The target is the HPr domain-containing protein of Bacillus taeanensis.

Target sequence: MVYPKFKEEIKMKLEKHFVISEGFYTNRVFDFITLSKSVTSTITFYKDNMKANGKDMVRMMSLFLIVKKGDLISITAEGPNADAVLEEIITL

Starting minibinder: SEEDKKDADKIADEILEKLNEANKKVKESGSKQPIRDFIKFLKKEKEKVKKKAEEKGPPPYYIVLRAIDNLIEEDEEILKNN

Backbone model:
């Protein structure tokens, strides 16, 4: 599969999902935020009809304070190295 | 308001900085004392944020307060582990 070679290649956008497990902690949410702040890519977290930019402390905390075991979280990354960023987020 | 959200974001950033400092100190020392110190910081910060919620209205400050409570509970549980 061949990707286009001009402007669209620098706006890489990817999506991945994970399911909230037992032992999910508020400390882990802060890890997500730390990683999101350390990269230039735009990272967005989704749950149901809510979304939060990963650099936005209050919105991230608001989204994750109500999650339960079994909830599905979707994450998008847009920008340089989006693939690598998503892999790192998922392994946290 | 946007001013209150910005203020709440600043408070949360300070908490994040202290959390990262405590984690680094635990890693370097092998001691749980930095966790106890962080809980002490969180309890003081909680009172400060409560006052702001009363003065300015709750919404963004309530989110920070709930995060503080969760962090305290989680870290106190860490201290109980054998």
């Amino acid at each position: 599969m061949v990707y286009p070679k001009f402007k669209e290649e620098i706006k890489m956008k990817l999506e991945k999902h994970f399911v909230i497990s037992e032992g999910f902690y508020t400390n882990r949410v802060f890890d997500f935020i730390t990683l999101s702040k350390s990269v230039t890519s735009t990272i967005t977290f989704y749950k149901d009809n809510m979304k939060a930019n990963g650099k936005d402390m209050v919105r991230m905390m608001s989204l994750f304070l109500i999650v339960k075991k079994g909830d599905l979280i979707s994450i998008t990354a847009e920008g340089p190295n989006a693939d690598a960023v998503l892999e790192e987020i998922i392994t946290l | 308001s946007e001013e209150d959200k910005k203020d709440a974001d600043k408070i949360a950033d300070e908490i994040l900085e202290k959390l990262n400092e405590a984690n680094k100190k635990v890693k370097e020392s092998g001691s749980k004392q930095p966790i106890r110190d962080f809980i002490k910081f969180l309890k003081k910060e909680k009172e400060k944020v409560k006052k702001k919620a009363e003065e300015k209205g709750p919404p963004p400050y309530y989110i920070v307060l709930r995060a503080i409570d969760n962090l305290i509970e989680e870290d106190e549980e860490i201290l109980k582990n054998n």

All structures and binding outcomes here are predictions, with no measurements behind them.

## Round 1: R66F/A67T

In the binder's third helix, Arg66 rests against target Leu65 and Ala67 against target Met61. With R66F/A67T, the design ranks far higher and becomes the reference, the best design so far, on which new replacements are made and judged.

Phe66 stays on target Leu65, while Thr67 reaches target Phe30 as well as Met61, which binder Ala12 now also meets. Fuller coverage of this nonpolar patch probably helps, though neither replacement can be credited alone.

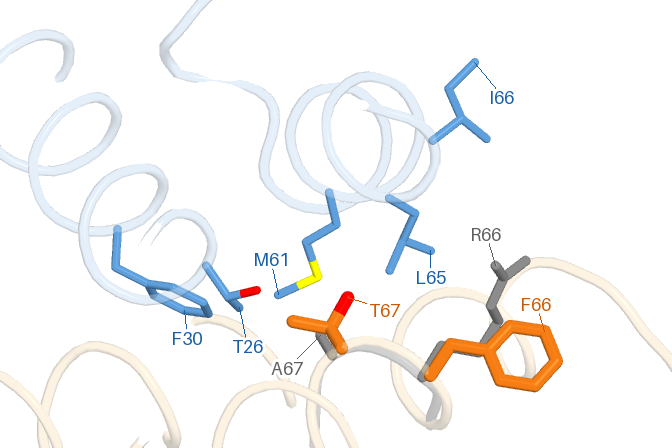
R66F/A67T near target Phe30, Met61 and Leu65, with old side chains gray, new ones orange and target residues blue. These views use one predicted model apiece and draw its polar contacts as dashes; the discussion ignores those that don't recur across predictions.

## Round 2: D75N/I78V

Further along helix 3, binder Asp75 hydrogen-bonds to target Asn27, and Ile78 has no lasting contact. D75N/I78V is predicted to bind worse, so the reference stands. Neither new side chain holds on to the target. The lost hydrogen bond may matter, but an effect of Val78 cannot be excluded.

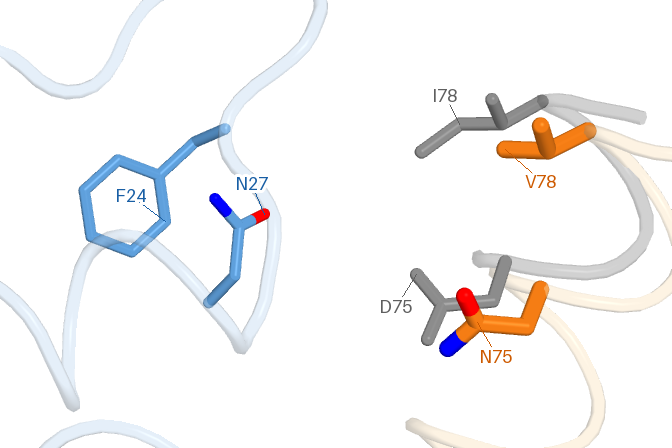
D75N/I78V with target Phe24 and Asn27.

## Round 3: A12I

A12I enlarges a binder side chain in helix 1 that sits against target Met57 and Met61. The variant ranks far lower and is dropped.

Ile12 touches target Phe30, Met57 and Val58, but binder Asp13 loses its salt bridge to target Lys37, and binder Ile63 leaves target Leu65. The branched side chain probably needs more room than this spot offers and displaces its neighbours.

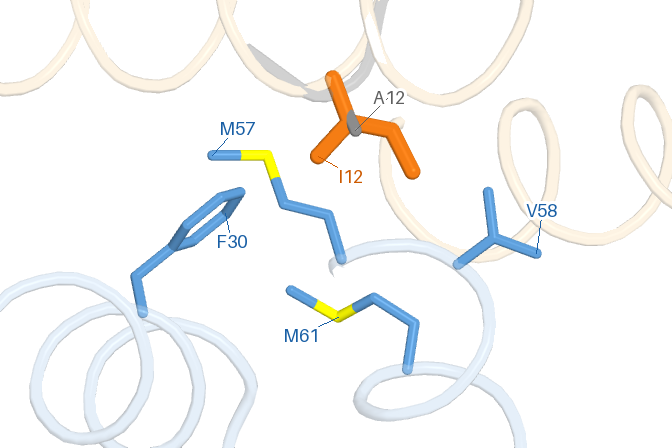
A12I among target Phe30, Met57, Val58 and Met61.

## Round 4: N20H/N70R/E74D

Binder Asn20, in helix 1, grazes target Thr34, and binder Asn70, in helix 3, leans on target Thr26. Binder Glu74 hydrogen-bonds to the backbone and side chains of target Thr26 and Asn27. Together the replacements are predicted to impair binding severely and are discarded.

His20 bonds to target Thr34 and Arg70 to the backbone of target Leu65. However, Asp74 no longer reaches target Asn27, and the salt bridge to target Lys37 disappears. Shortening the glutamate is a plausible cause, though it is not isolated.

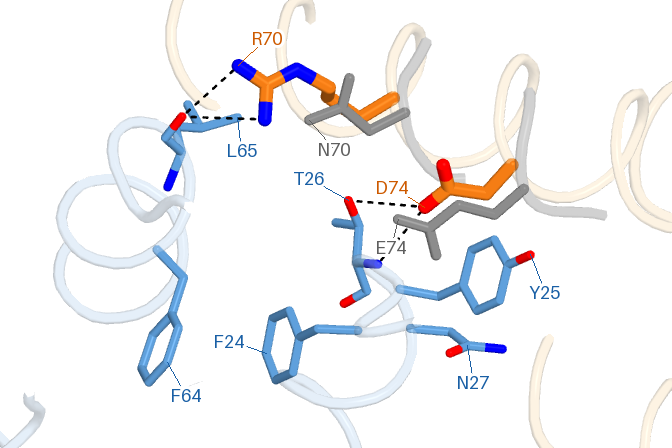
N70R/E74D with target Tyr25, Thr26, Asn27 and Leu65.

## Round 5: E74Q

E74Q keeps the length but removes the charge of the binder side chain bonded to target Thr26 and Asn27. By the model, this design is much less likely to bind, and Glu74 stays.

No reliable bound arrangement emerges. A carboxylate suits the exposed backbone NH groups at the start of a helix, where these target residues lie, and a neutral amide is probably a poor substitute.

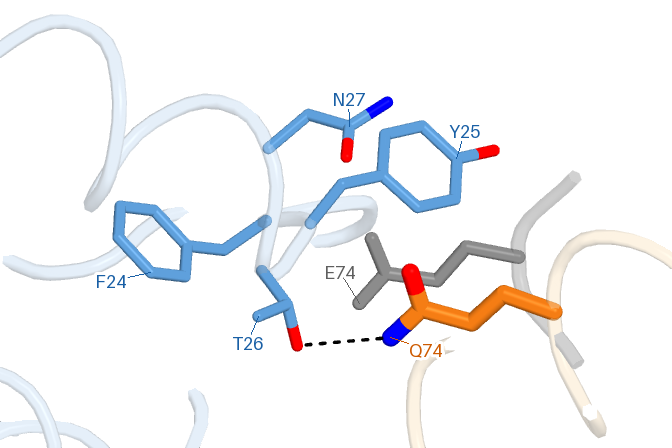
E74Q beside target Tyr25, Thr26 and Asn27.

## Round 6: L16F/F66V

Binder Leu16, in helix 1, nestles among target Phe30, Lys37 and Met57, while binder Phe66 covers target Leu65. L16F/F66V ranks far lower and is not kept. The binder's placement becomes uncertain, so crowding at position 16 and reduced coverage at 66 are only possible explanations.

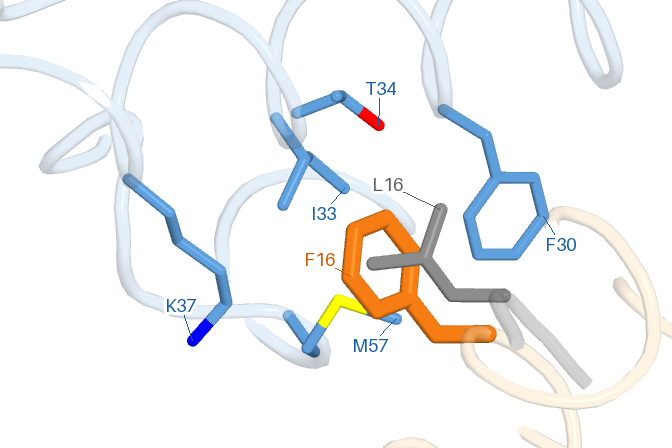
L16F with target Phe30, Ile33, Thr34, Lys37 and Met57.

## Round 7: L19F

Binder Leu19, a turn beyond Leu16, touches only target Phe30. L19F is predicted to improve binding, and this design becomes the reference.

Phe19 keeps that contact and extends to target Asn27 and Asp31. The broad ring probably covers surface that leucine leaves open, and it gives target Phe30 an aromatic partner.

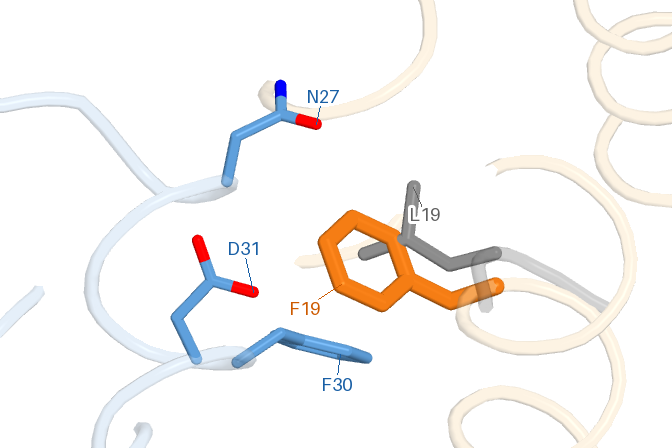
L19F beside target Asn27, Phe30 and Asp31.

## Round 8: D13S/N70E/L71Q

Binder Asp13 pairs with target Lys37. Binder Asn70 and Leu71 both touch target Thr26, and the leucine also meets target Asn27 and Phe30. The triple replacement is predicted to bind far worse and is set aside.

There is no dependable complex to inspect. Removing a salt bridge while making a hydrophobic contact polar could explain the result, but each replacement's share is unknown.

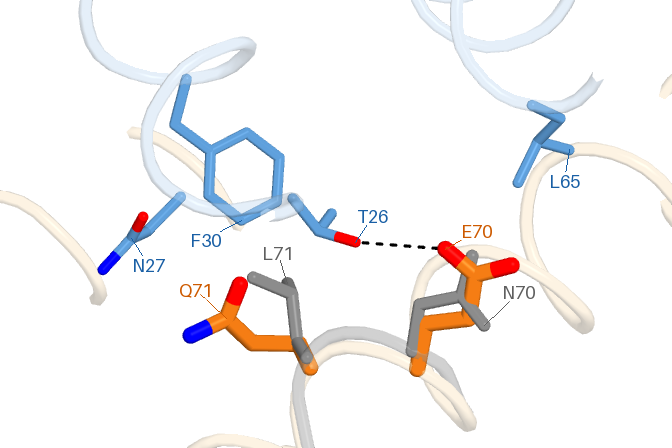
N70E/L71Q near target Thr26, Asn27, Phe30 and Leu65.

## Round 9: F19Q/N20D

In the reference, binder Phe19 lies across target Asn27, Phe30 and Asp31, and binder Asn20 hydrogen-bonds to target Thr34. F19Q/N20D ranks far lower, leaving the reference unchanged.

The model cannot place this variant with confidence. Glutamine presumably gives up the ring's packing, and the added negative charge may be unwelcome near target Asp31.

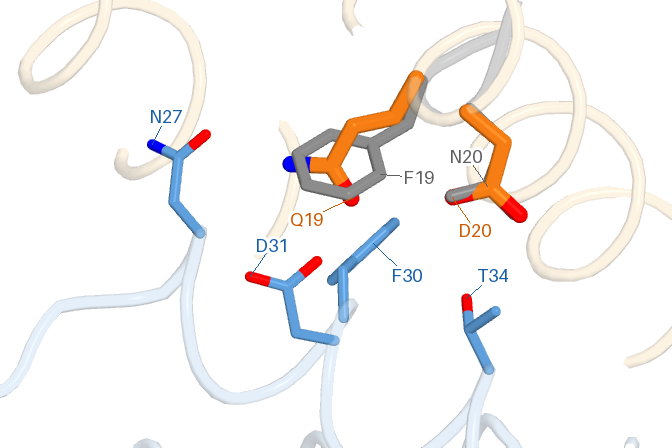
F19Q/N20D overlaid on the earlier design's pose, with target Asn27, Phe30, Asp31 and Thr34.

## Round 10: D9I/V64Q

Binder Asp9, in helix 1, touches target Val58 and bonds to its backbone, close to the like charge of target Asp56. Binder Val64, in helix 3, only brushes target Val58 and Met61. D9I/V64Q is much less likely to bind, by the model, and is dropped.

Its binding geometry is unresolved. Isoleucine removes the charge repulsion but also the side chain's ability to hydrogen-bond, which may cost more. Gln64 could also contribute.

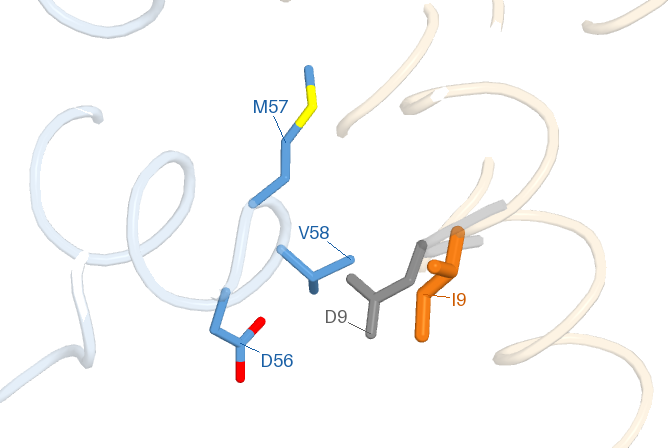
D9I beside target Asp56, Met57 and Val58.

## Round 11: D9I/D75E

D9I again replaces the binder's partner for the target Val58 backbone, while D75E lengthens the side chain bonded to target Asn27. The pair is predicted to impair binding greatly and is not retained.

No trustworthy complex results. Two poor outcomes sharing D9I suggest that binder Asp9 matters, although neither round tests it alone.

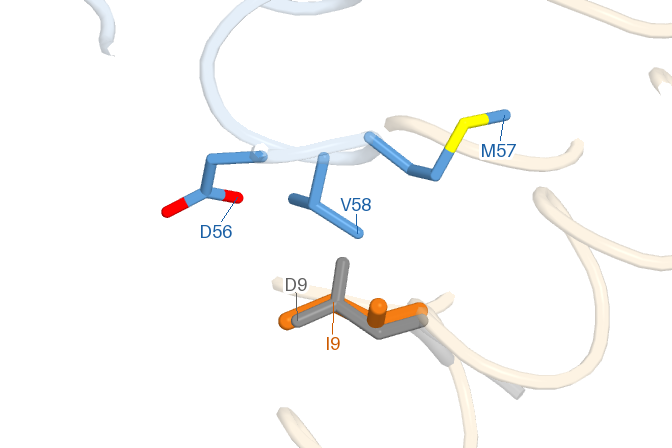
D9I overlaid on the earlier design's pose, with target Asp56, Met57 and Val58.

## Round 12: I63K/N70S

Binder Ile63, in helix 3, sits against target Val58, Met61, Ser62 and Leu65, and binder Asn70 against target Thr26. I63K/N70S ranks far lower and is discarded. The model finds no convincing placement. Burying a lysine on this largely nonpolar surface is probably costly, and Ser70 may add to the loss.

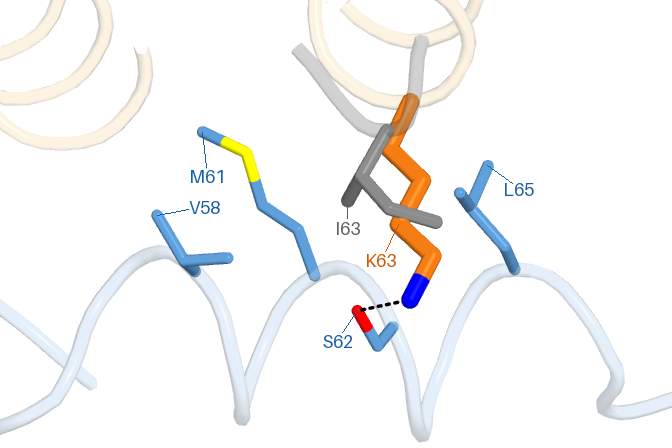
I63K among target Val58, Met61, Ser62 and Leu65.

## Round 13: N20F/I63V/N81S

These replacements affect binder Asn20, bonded to target Thr34; binder Ile63, on the patch around target Met61; and binder Asn81, which has no stable contact. The variant is predicted to bind much worse, and the reference holds.

Its contacts are too uncertain to explain why. A lost hydrogen bond and thinner packing at position 63 are both candidates.

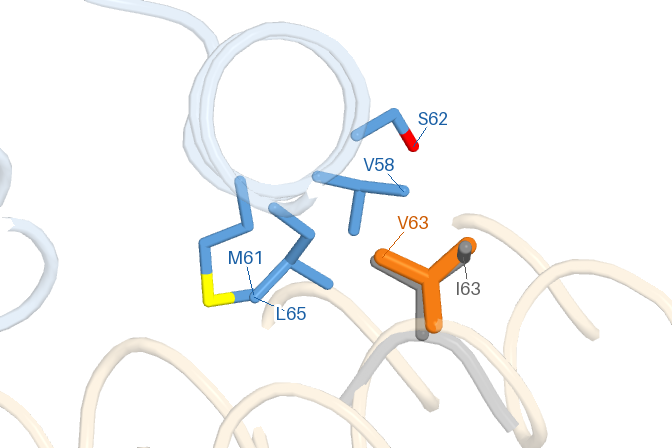
I63V with target Val58, Met61, Ser62 and Leu65.

## Round 14: D4F/A12G/D75N

Binder Asp4, early in helix 1, makes no steady contact. Binder Ala12 rests on target Met57 and Met61, and binder Asp75 bonds to target Asn27. By the model, D4F/A12G/D75N is more likely to bind, and it becomes the reference.

Phe4 has no persistent partner, Gly12 only skims the target, and Asn75 keeps the bond to target Asn27, unlike in round 2. Binder Lys5 gains packing against target Arg59, while binder Glu74 loses its bond to the side chain of target Asn27. Glycine may let helix 1 settle more comfortably, but the contacts neither clearly explain the gain nor single out a replacement.

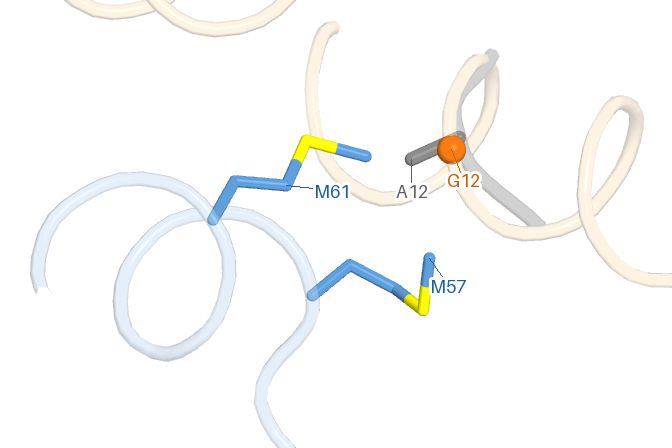
A12G next to target Met57 and Met61.

## Round 15: L16F

L16F, this time alone, enlarges the binder side chain lying among target Phe30, Lys37 and Met57. It ranks far lower and is not adopted.

Phe16 picks up target Ile33 and Thr34 but leaves Met57. Despite some new contacts from helix 3, binder Lys5 loses its salt bridge to target Asp56 and its packing on target Val58 and Arg59. The ring seems to shift how helix 1 sits.

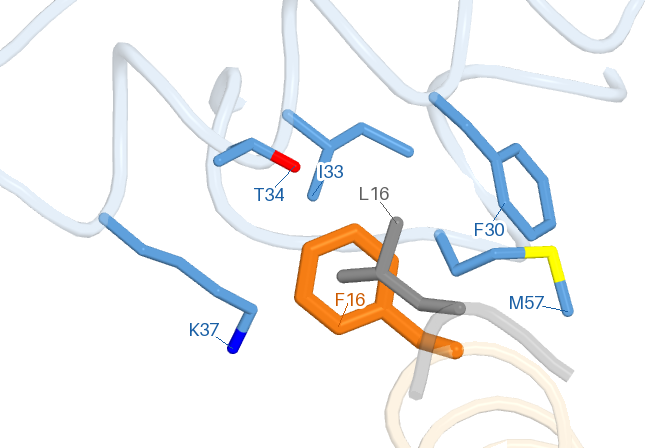
L16F among target Phe30, Ile33, Thr34, Lys37 and Met57.

## Round 16: L16M

L16M puts a flexible, unbranched side chain where binder Leu16 meets target Phe30, Lys37 and Met57. The replacement is predicted to impair binding sharply, so leucine stays.

Met16 trades target Met57 for Ile33, and binder Phe19, Ile63 and Leu71 lose touch with target Asp31, Leu65 and Asn27, respectively. Both single replacements here abandon target Met57, suggesting that leucine's shape matters beyond its hydrophobicity.

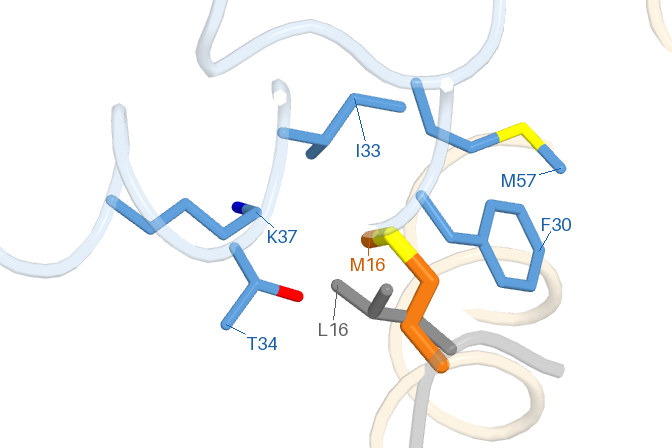
L16M with target Phe30, Ile33, Thr34, Lys37 and Met57.

## Round 17: F19L/E74P

Binder Phe19 spans target Asn27, Phe30 and Asp31, while binder Glu74 touches target Tyr25 and bonds to target Thr26 and the Asn27 backbone. F19L/E74P is predicted to bind far worse and is dropped.

Leu19 reaches only target Phe30, Pro74 makes no lasting contact, and the bond to target Thr34 disappears. Both replacements probably hurt: one undoes round 7, and the other removes the carboxylate and may distort helix 3.

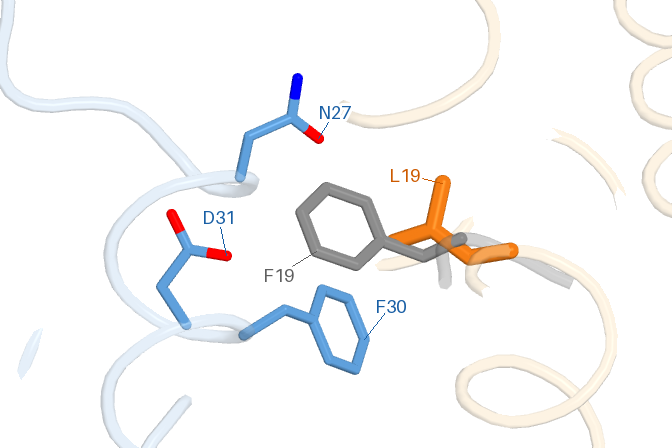
F19L beside target Asn27, Phe30 and Asp31.

## The resulting design

The best design is the round 14 reference, D4F/A12G/L19F/R66F/A67T/D75N, which ranks far higher than the start and has a confidently predicted interface.

Final sequence: SEEFKKDADKIGDEILEKFNEANKKVKESGSKQPIRDFIKFLKKEKEKVKKKAEEKGPPPYYIVLFTIDNLIEENEEILKNN

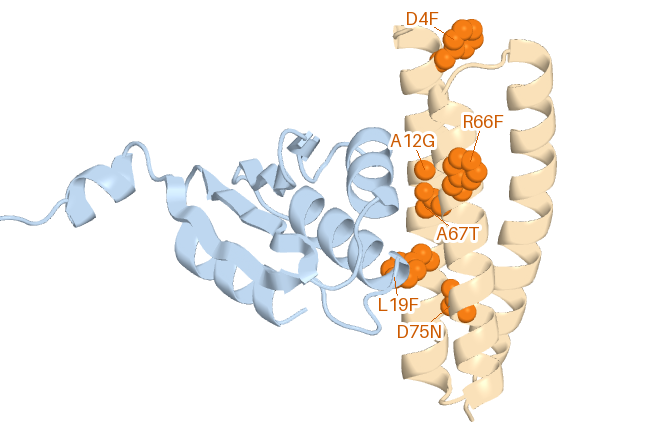
The whole final complex, with the target pale blue, the binder pale orange and side chains that differ from the start as orange spheres.

## What the target wants

The predictions favor closely fitted, mostly nonpolar packing over target Phe30, Met57, Met61 and Leu65. On the binder, this comes from Leu16 and Phe19, each supported by single replacements, and from Ile63, Phe66, Thr67 and Leu71, tested only in combinations. Position 12 is best kept small.

Around this core, they favor a glutamate at binder position 74 for the backbone of target Thr26 and Asn27, and probably an aspartate at 9 for that of target Val58. Binder Lys5 and Asp13 add salt bridges to target Asp56 and Lys37, and binder Asn20 and Asn75 add hydrogen bonds to target Thr34 and Asn27.

They disfavor bulk at binder position 12, phenylalanine or methionine at 16, and loss of the charge at 74. With less certainty, they also argue against shortening Glu74, making position 9 nonpolar, or putting polar side chains at 19, 63 or 71.